A binder for this site on the Sigma 54 modulation protein / S30EA ribosomal protein from Rhodobacterales faced a problem of mixed chemistry. The target's helical surface offered a small nonpolar patch of valine, alanine and leucine, bordered by charged and amide side chains. Covering such a patch can also strip water from its polar neighbors, a cost that new interactions have to repay.

Target sequence: MQIQVNTDNFIHGDERVIEVAKAAVLNDLGHMDERLTRIEVHLKDQNAEKHGPDHILCTIEARPRGMDPMSAHHGAADIQAALKGSAKKLRTRLSSVFEKASAHR

Starting binder sequence: PLSPAERKLLEAIRRARRMAEETGEERYRMQEEFLRRSLEAARRGDFDEALKYVLEYAKVADSDEDADDLFTVLFALLRERAERERRRNQ

Predicted structure:
């Protein structure tokens, strides 16, 4: 599968952010590699108006072979936590959808 | 003589070996192999290669229990690469 990482606004998309995002995706979704064509990761700092928690939003969209794309998102106080939460949610949804799709077809 | 990244890699290697012995599962043997290759690259100062093997390790790290080791090693390697690049630019 191909992993694309996009950052926006006040999150600098340097090598460290990209590698952390790849690690998080591979950790939760890497075992599905043959069933996924593309992963898009979007990182955004939604609310830096104060020291508020959960200002980092991660959205991960997966494109399974022969199926509609699906996504999950998670907000957290730092980039690693946002990535992990989103990837874990997406893993759960993909596992469920793959099981139902096998039963449907 | 061990750098912070080398220490973290060795700790993760020992845990993967222990899990392989306790469970017999192939994924833990793969974890150990990728981490060992990462350590060898880090010892040569080839942090790009070391990071590549950490990403291979990420694919076979099977649970949240190993997630702390994954990111601990990843951050240590990234920090050392950045520090090396700063010294080379002086």
């Amino acid at each position: 599968m191909q992993i694309q990482v996009n950052t926006d606004n006040f999150i600098h998309g340097d090598e460290r952010v990209i590698e952390v995002a790849k690690a998080a995706v591979l950790n939760d979704l890497g075992h599905m590699d043959e069933r996924l064509t593309r992963i898009e990761v979007h990182l955004k700092d939604q609310n830096a108006e104060k020291h508020g928690p959960d200002h980092i939003l991660c959205t991960i969209e997966a494109r399974p072979r022969g199926m509609d794309p699906m996504s999950a998102h998670h907000g957290a106080a730092d980039i690693q936590a946002a990535l992990k939460g989103s990837a874990k949610k997406l893993r759960t949804r993909l596992s469920s959808v793959f099981e139902k799709a096998s039963a449907h077809r | 003589p061990l750098s912070p990244a080398e220490r973290k890699l060795l700790e993760a290697i020992r845990r993967a070996r222990r899990m392989a012995e306790e469970t017999g599962e192939e994924r833990y043997r793969m974890q150990e192999e990728f981490l060992r290759r990462s350590l060898e690259a880090a010892r040569r100062g080839d942090f790009d290669e070391a990071l590549k093997y950490v990403l291979e390790y990420a694919k076979v790290a099977d649970s949240d229990e190993d997630a702390d080791d994954l990111f601990t090693v990843l951050f240590a390697l990234l920090r050392e690469r950045a520090e090396r690049e700063r010294r080379r630019n002086q």

The 90-residue minibinder met the target mainly through its third and fourth helices. Each candidate carried one or two script-chosen swaps and was compared with the parent, the best design up to that point. All structures and binding effects were predicted by computation, so experiments might tell a different story.

## Candidate 1: positions 70 and 71

Two swaps came together in binder helix 4, L to F at position 70 and F to D at position 71. L70 had rested against target N27, and F71 had covered target A23, A24 and Q80. The candidate scored below the parent and was dropped. No reliable bound arrangement emerged. A carboxylate facing two alanines was a plausible cause, though the swaps' effects could not be separated.

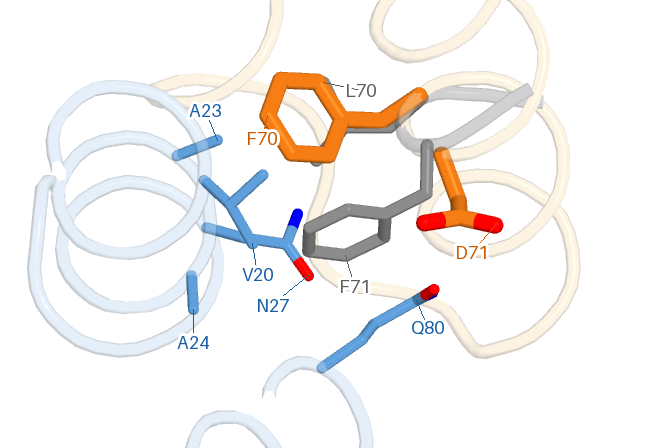
L to F at position 70 and F to D at position 71, overlaid on the parent's pose, with old side chains gray, new ones orange, and target V20, A23, A24, N27 and Q80 blue. Each close-up shows one of several predicted models, with close polar atoms joined by dashes; the discussion ignores those that don't recur across predictions.

## Candidate 2: position 51

In helix 3, L to I at position 51 replaced a leucine that had no consistent contact with the target. Computed binding went up, and this candidate became the parent. I51 lay against target E19. Isoleucine branches closer to the backbone than leucine, which may have put nonpolar surface within reach of the glutamate's methylene groups.

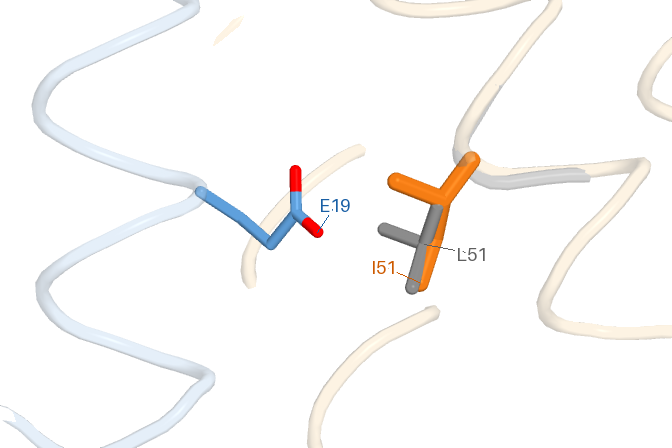
L to I at position 51, with target E19.

## Candidate 3: positions 55 and 78

L to Y at position 55 in helix 3 was paired with L to V at position 78 in helix 4. L55 had touched target K22, A23 and L26, while L78 had met target R16 and E19. The pair was predicted to weaken binding greatly, so the parent stayed. The binder's placement became uncertain. Tyrosine may have crowded the interface, or valine may have reached too little of it and suited the helix poorly; neither swap was tested alone.

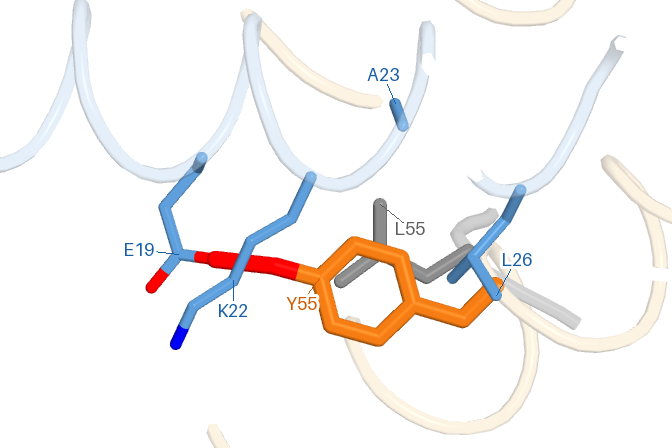
L to Y at position 55, with target E19, K22, A23 and L26.

## Candidate 4: position 71

F to L at position 71 removed the ring that, in this parent, spanned target V20, A23, A24 and Q80. The candidate was expected to be a much weaker binder and was set aside. It gave no trustworthy model of the complex. Since leucine is also nonpolar, the result suggested that the ring's breadth and flat shape mattered over the small alanines.

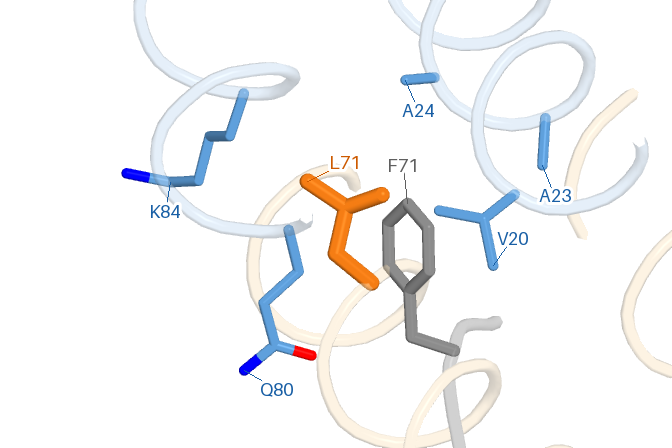
F to L at position 71, with target V20, A23, A24, Q80 and K84.

## Candidate 5: position 51

The isoleucine lying against target E19 was exchanged next, I to H at position 51. Computed binding went down sharply, and I51 stayed. The new contacts could not be established. Losing the E19 contact seemed only part of the explanation, since the original leucine had lacked it too; histidine's polar ring may also have fitted poorly in a space suited to an aliphatic chain.

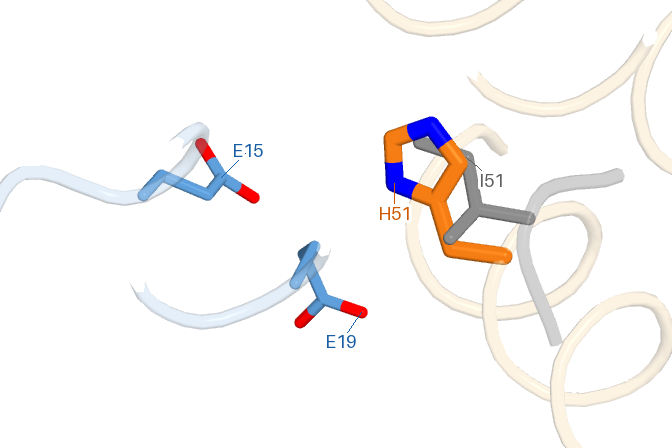
I to H at position 51, with target E15 and E19.

## Candidate 6: position 81

R to A at position 81 took away a helix 4 arginine that had formed a salt bridge with target E15. The swap was computed to be highly unfavorable and was not kept. The binder no longer had a well-defined position on the target. Alanine has neither charge nor reach, so the ion pair had probably helped anchor this end of the interface.

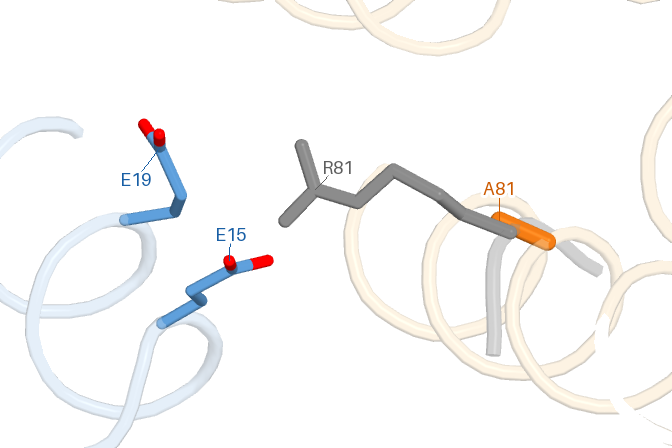
R to A at position 81, overlaid on the parent's pose, with target E15 and E19.

## Candidate 7: position 59

K to F at position 59 replaced a helix 3 lysine that had leaned on target L26. This candidate scored far below the parent and was discarded. No dependable complex was predicted. Lysine can lay its flexible carbon chain against a leucine while keeping its charge in water, and a rigid ring was perhaps unable to fit the same space.

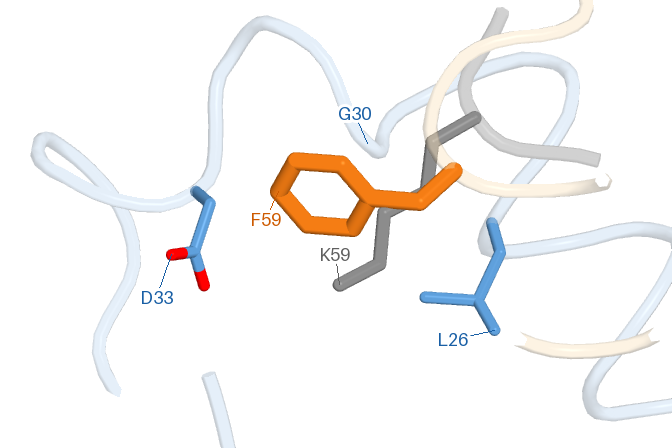
K to F at position 59, with target L26, G30 and D33.

## Candidate 8: positions 67 and 79

Helix 4 received A to T at position 67 and R to A at position 79. A67 had only grazed target N27 and K84, and R79 had made no lasting contact with the target. Together the swaps were predicted to strengthen binding, and both passed into the new parent. T67 formed a hydrogen bond to target N27, while A79 stayed out of contact. An added partner for that amide was the likelier explanation, but alanine's preference for helices could also have contributed.

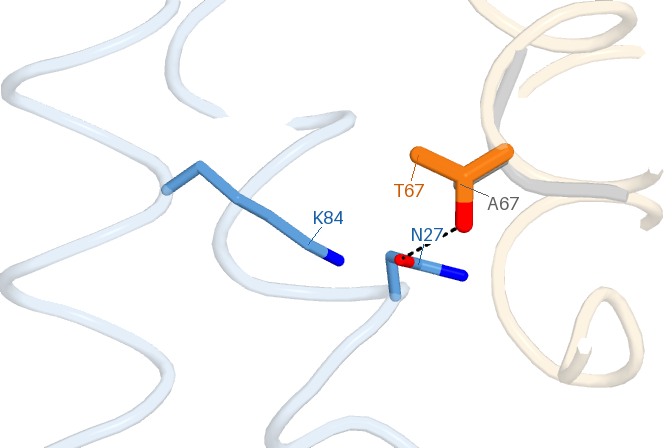
A to T at position 67, with target N27 and K84.

## Candidate 9: position 71

F to T at position 71 put a small polar residue where the ring had met target A23, A24 and Q80. Computed binding went down steeply, leaving the parent in place. The candidate could not be placed on the target with confidence. As with leucine and aspartate, the replacement probably covered too little of the alanine patch.

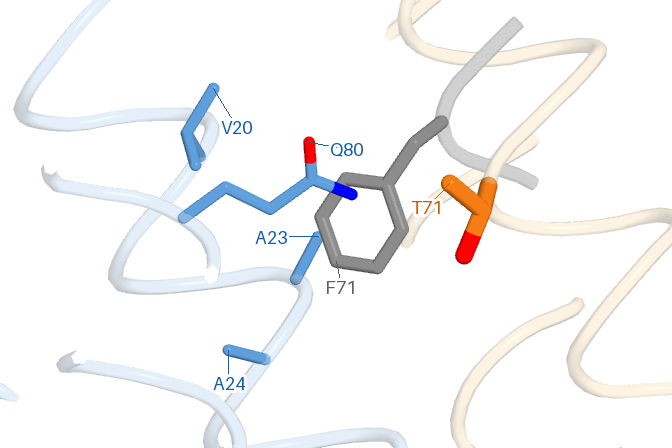
F to T at position 71, with target V20, A23, A24 and Q80.

## Candidate 10: position 70

L to A at position 70 shortened a side chain that had nestled against target A23 and N27. A much weaker binder was expected, and the leucine was retained. The bound geometry was unresolved. A lone methyl group likely left a gap beside target N27, where leucine may have sheltered the hydrogen bonds from water.

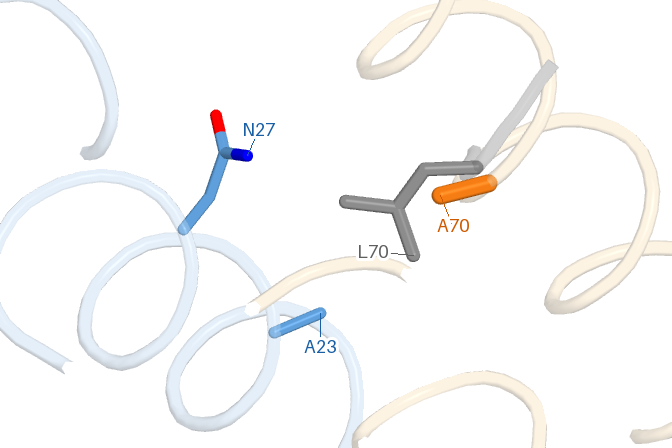
L to A at position 70, overlaid on the parent's pose, with target A23 and N27.

## Candidate 11: position 75

F to E at position 75 introduced a charge in helix 4, where the ring had contacted target V20 and Q80. The swap was computed to be favorable and was carried forward. E75 formed a salt bridge with target R16. Binder F71 and L74 still covered target V20, so the ring was probably dispensable, and the position seemed better used for pairing with the nearby arginine.

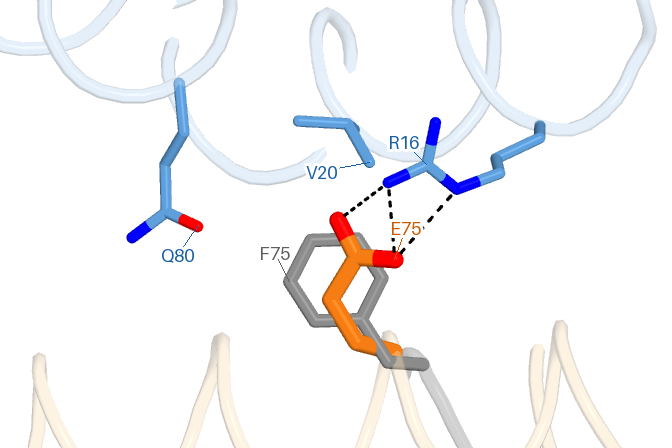
F to E at position 75, with target R16, V20 and Q80.

## Candidate 12: position 68

D to E at position 68 lengthened an acidic residue in helix 4 that had no regular partner on the target. The candidate scored about level with the parent, which was retained. E68 found no partner either, so the extra methylene presumably changed little at the interface.

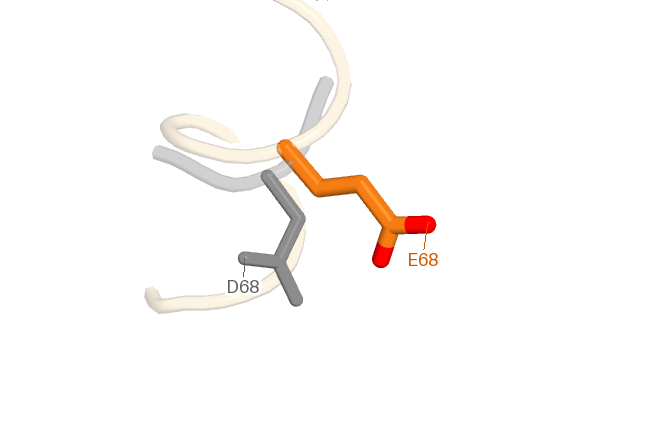
D to E at position 68, with no target residue near enough to draw.

## Candidate 13: position 74

L to Y at position 74 enlarged a helix 4 residue that had sat against target E19 and V20. It was predicted to weaken binding substantially and went no further. No convincing binding mode remained. Between closely packed helices, there may have been no room for the ring and no partner for its hydroxyl.

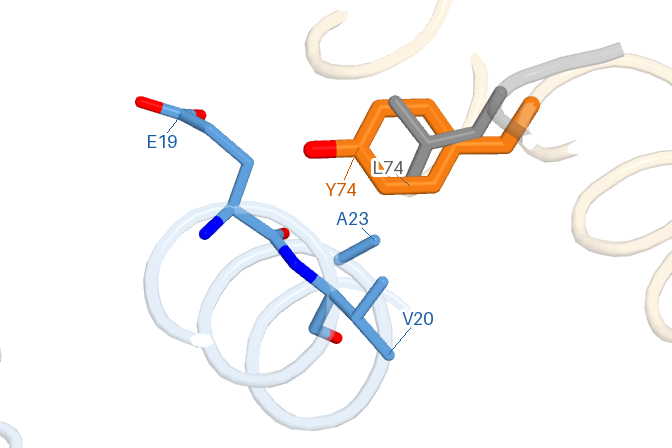
L to Y at position 74, with target E19, V20 and A23.

## Candidate 14: position 84

Near the end of helix 4, R to A at position 84 removed an arginine with no persistent target contact. Computed binding was essentially unchanged, and the parent stood. A84 also stayed clear of the target. The contrast with binder R81, one turn away, suggested that a specific ion pair counted for more than overall positive charge.

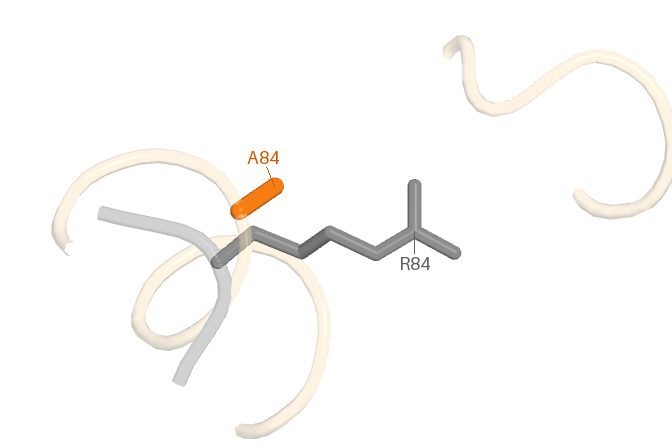
R to A at position 84, with no target residue close enough to show.

## Candidate 15: position 8

K to F at position 8 altered helix 1, where the lysine had not steadily engaged the target. The swap was computed to be roughly neutral and was not adopted. F8 gained no stable contact, probably because it lay away from the binding face.

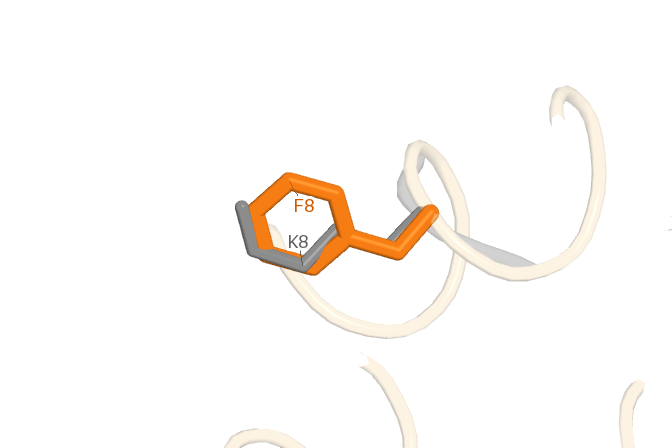
K to F at position 8, with no target residue within drawing range.

## Candidate 16: position 58

A to M at position 58 extended a helix 3 residue whose backbone had hydrogen-bonded to target N27. The result scored far below the parent, so alanine remained. The predicted complex was too uncertain to assign contacts. Methionine has the same backbone groups, but its bulk may have prevented the close approach that the bond required.

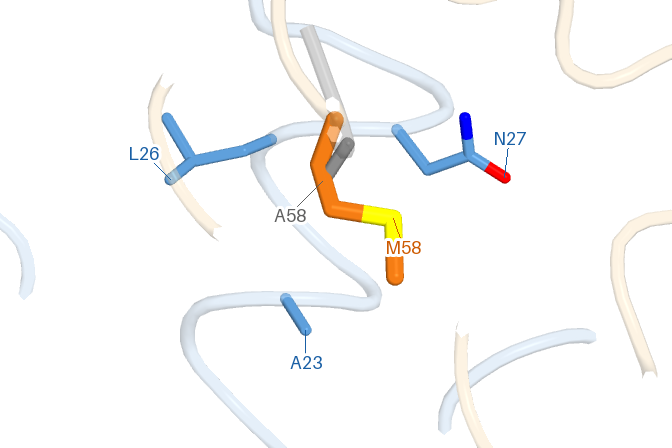
A to M at position 58, with target A23, L26 and N27.

## Candidate 17: position 78

L to E at position 78 placed an acid where leucine had lain across target R16 and E19. The candidate was expected to bind about as well as the parent, and the swap was not kept. E78 still touched target R16 but sat near the like charge of target E19. Elsewhere, binder E75 lost its salt bridge to target R16, binder R81 gained one to target E19, and binder D48 came close to the acidic target residues E15 and E19. These gains and losses may have roughly cancelled.

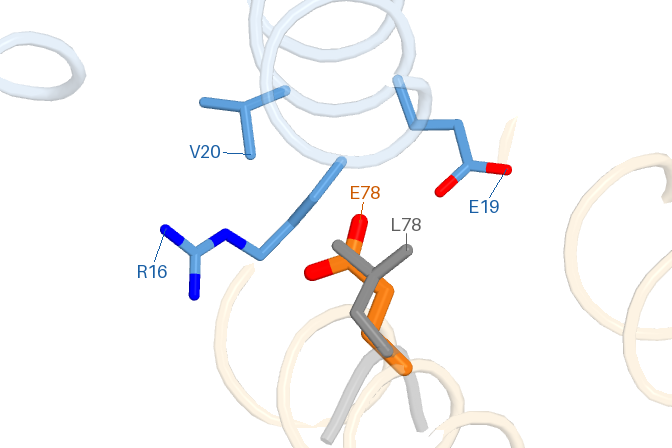
L to E at position 78, with target R16, E19 and V20.

## The best design and its interface

Candidate 11 was the best overall and scored far above the starting design, with a confidently predicted interface. It carried L to I at position 51, A to T at position 67, F to E at position 75 and R to A at position 79.

Final binder sequence: PLSPAERKLLEAIRRARRMAEETGEERYRMQEEFLRRSLEAARRGDFDEAIKYVLEYAKVADSDEDTDDLFTVLEALLAERAERERRRNQ

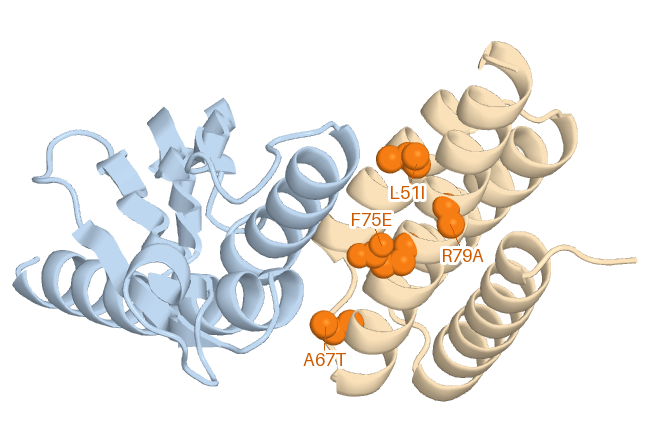
The final complex, with the target pale blue, the binder pale orange, and side chains that differ from the start as orange spheres.

The predictions favored a closely fitted nonpolar center over target V20, A23, A24 and L26. On the binder, that meant a broad aromatic ring at position 71 and leucines at 70 and 74. Binder L55 belonged to the same patch, although it was only changed as part of a pair. On the flanks, isoleucine at binder position 51 was preferred against target E19, and flexible lysine over phenylalanine at 59 against target L26.

Around that center, the predictions favored specific polar partners. Target N27 was met by the binder's backbone at A58 and A61, with a small side chain preferred at 58, and by binder T67, whose benefit was never separated from the swap at 79. Opposite charges suited the rim, with binder E75 facing target R16 and binder R81 facing target E15, while position 78 accepted leucine or glutamate. Swaps at binder positions 8, 68 and 84, which lacked steady contacts, made little difference. The changes to avoid, as modelled, were shrinking the side chains at 70 or 71, adding bulk at 58, 59 or 74, putting histidine at 51, and removing the arginine at 81.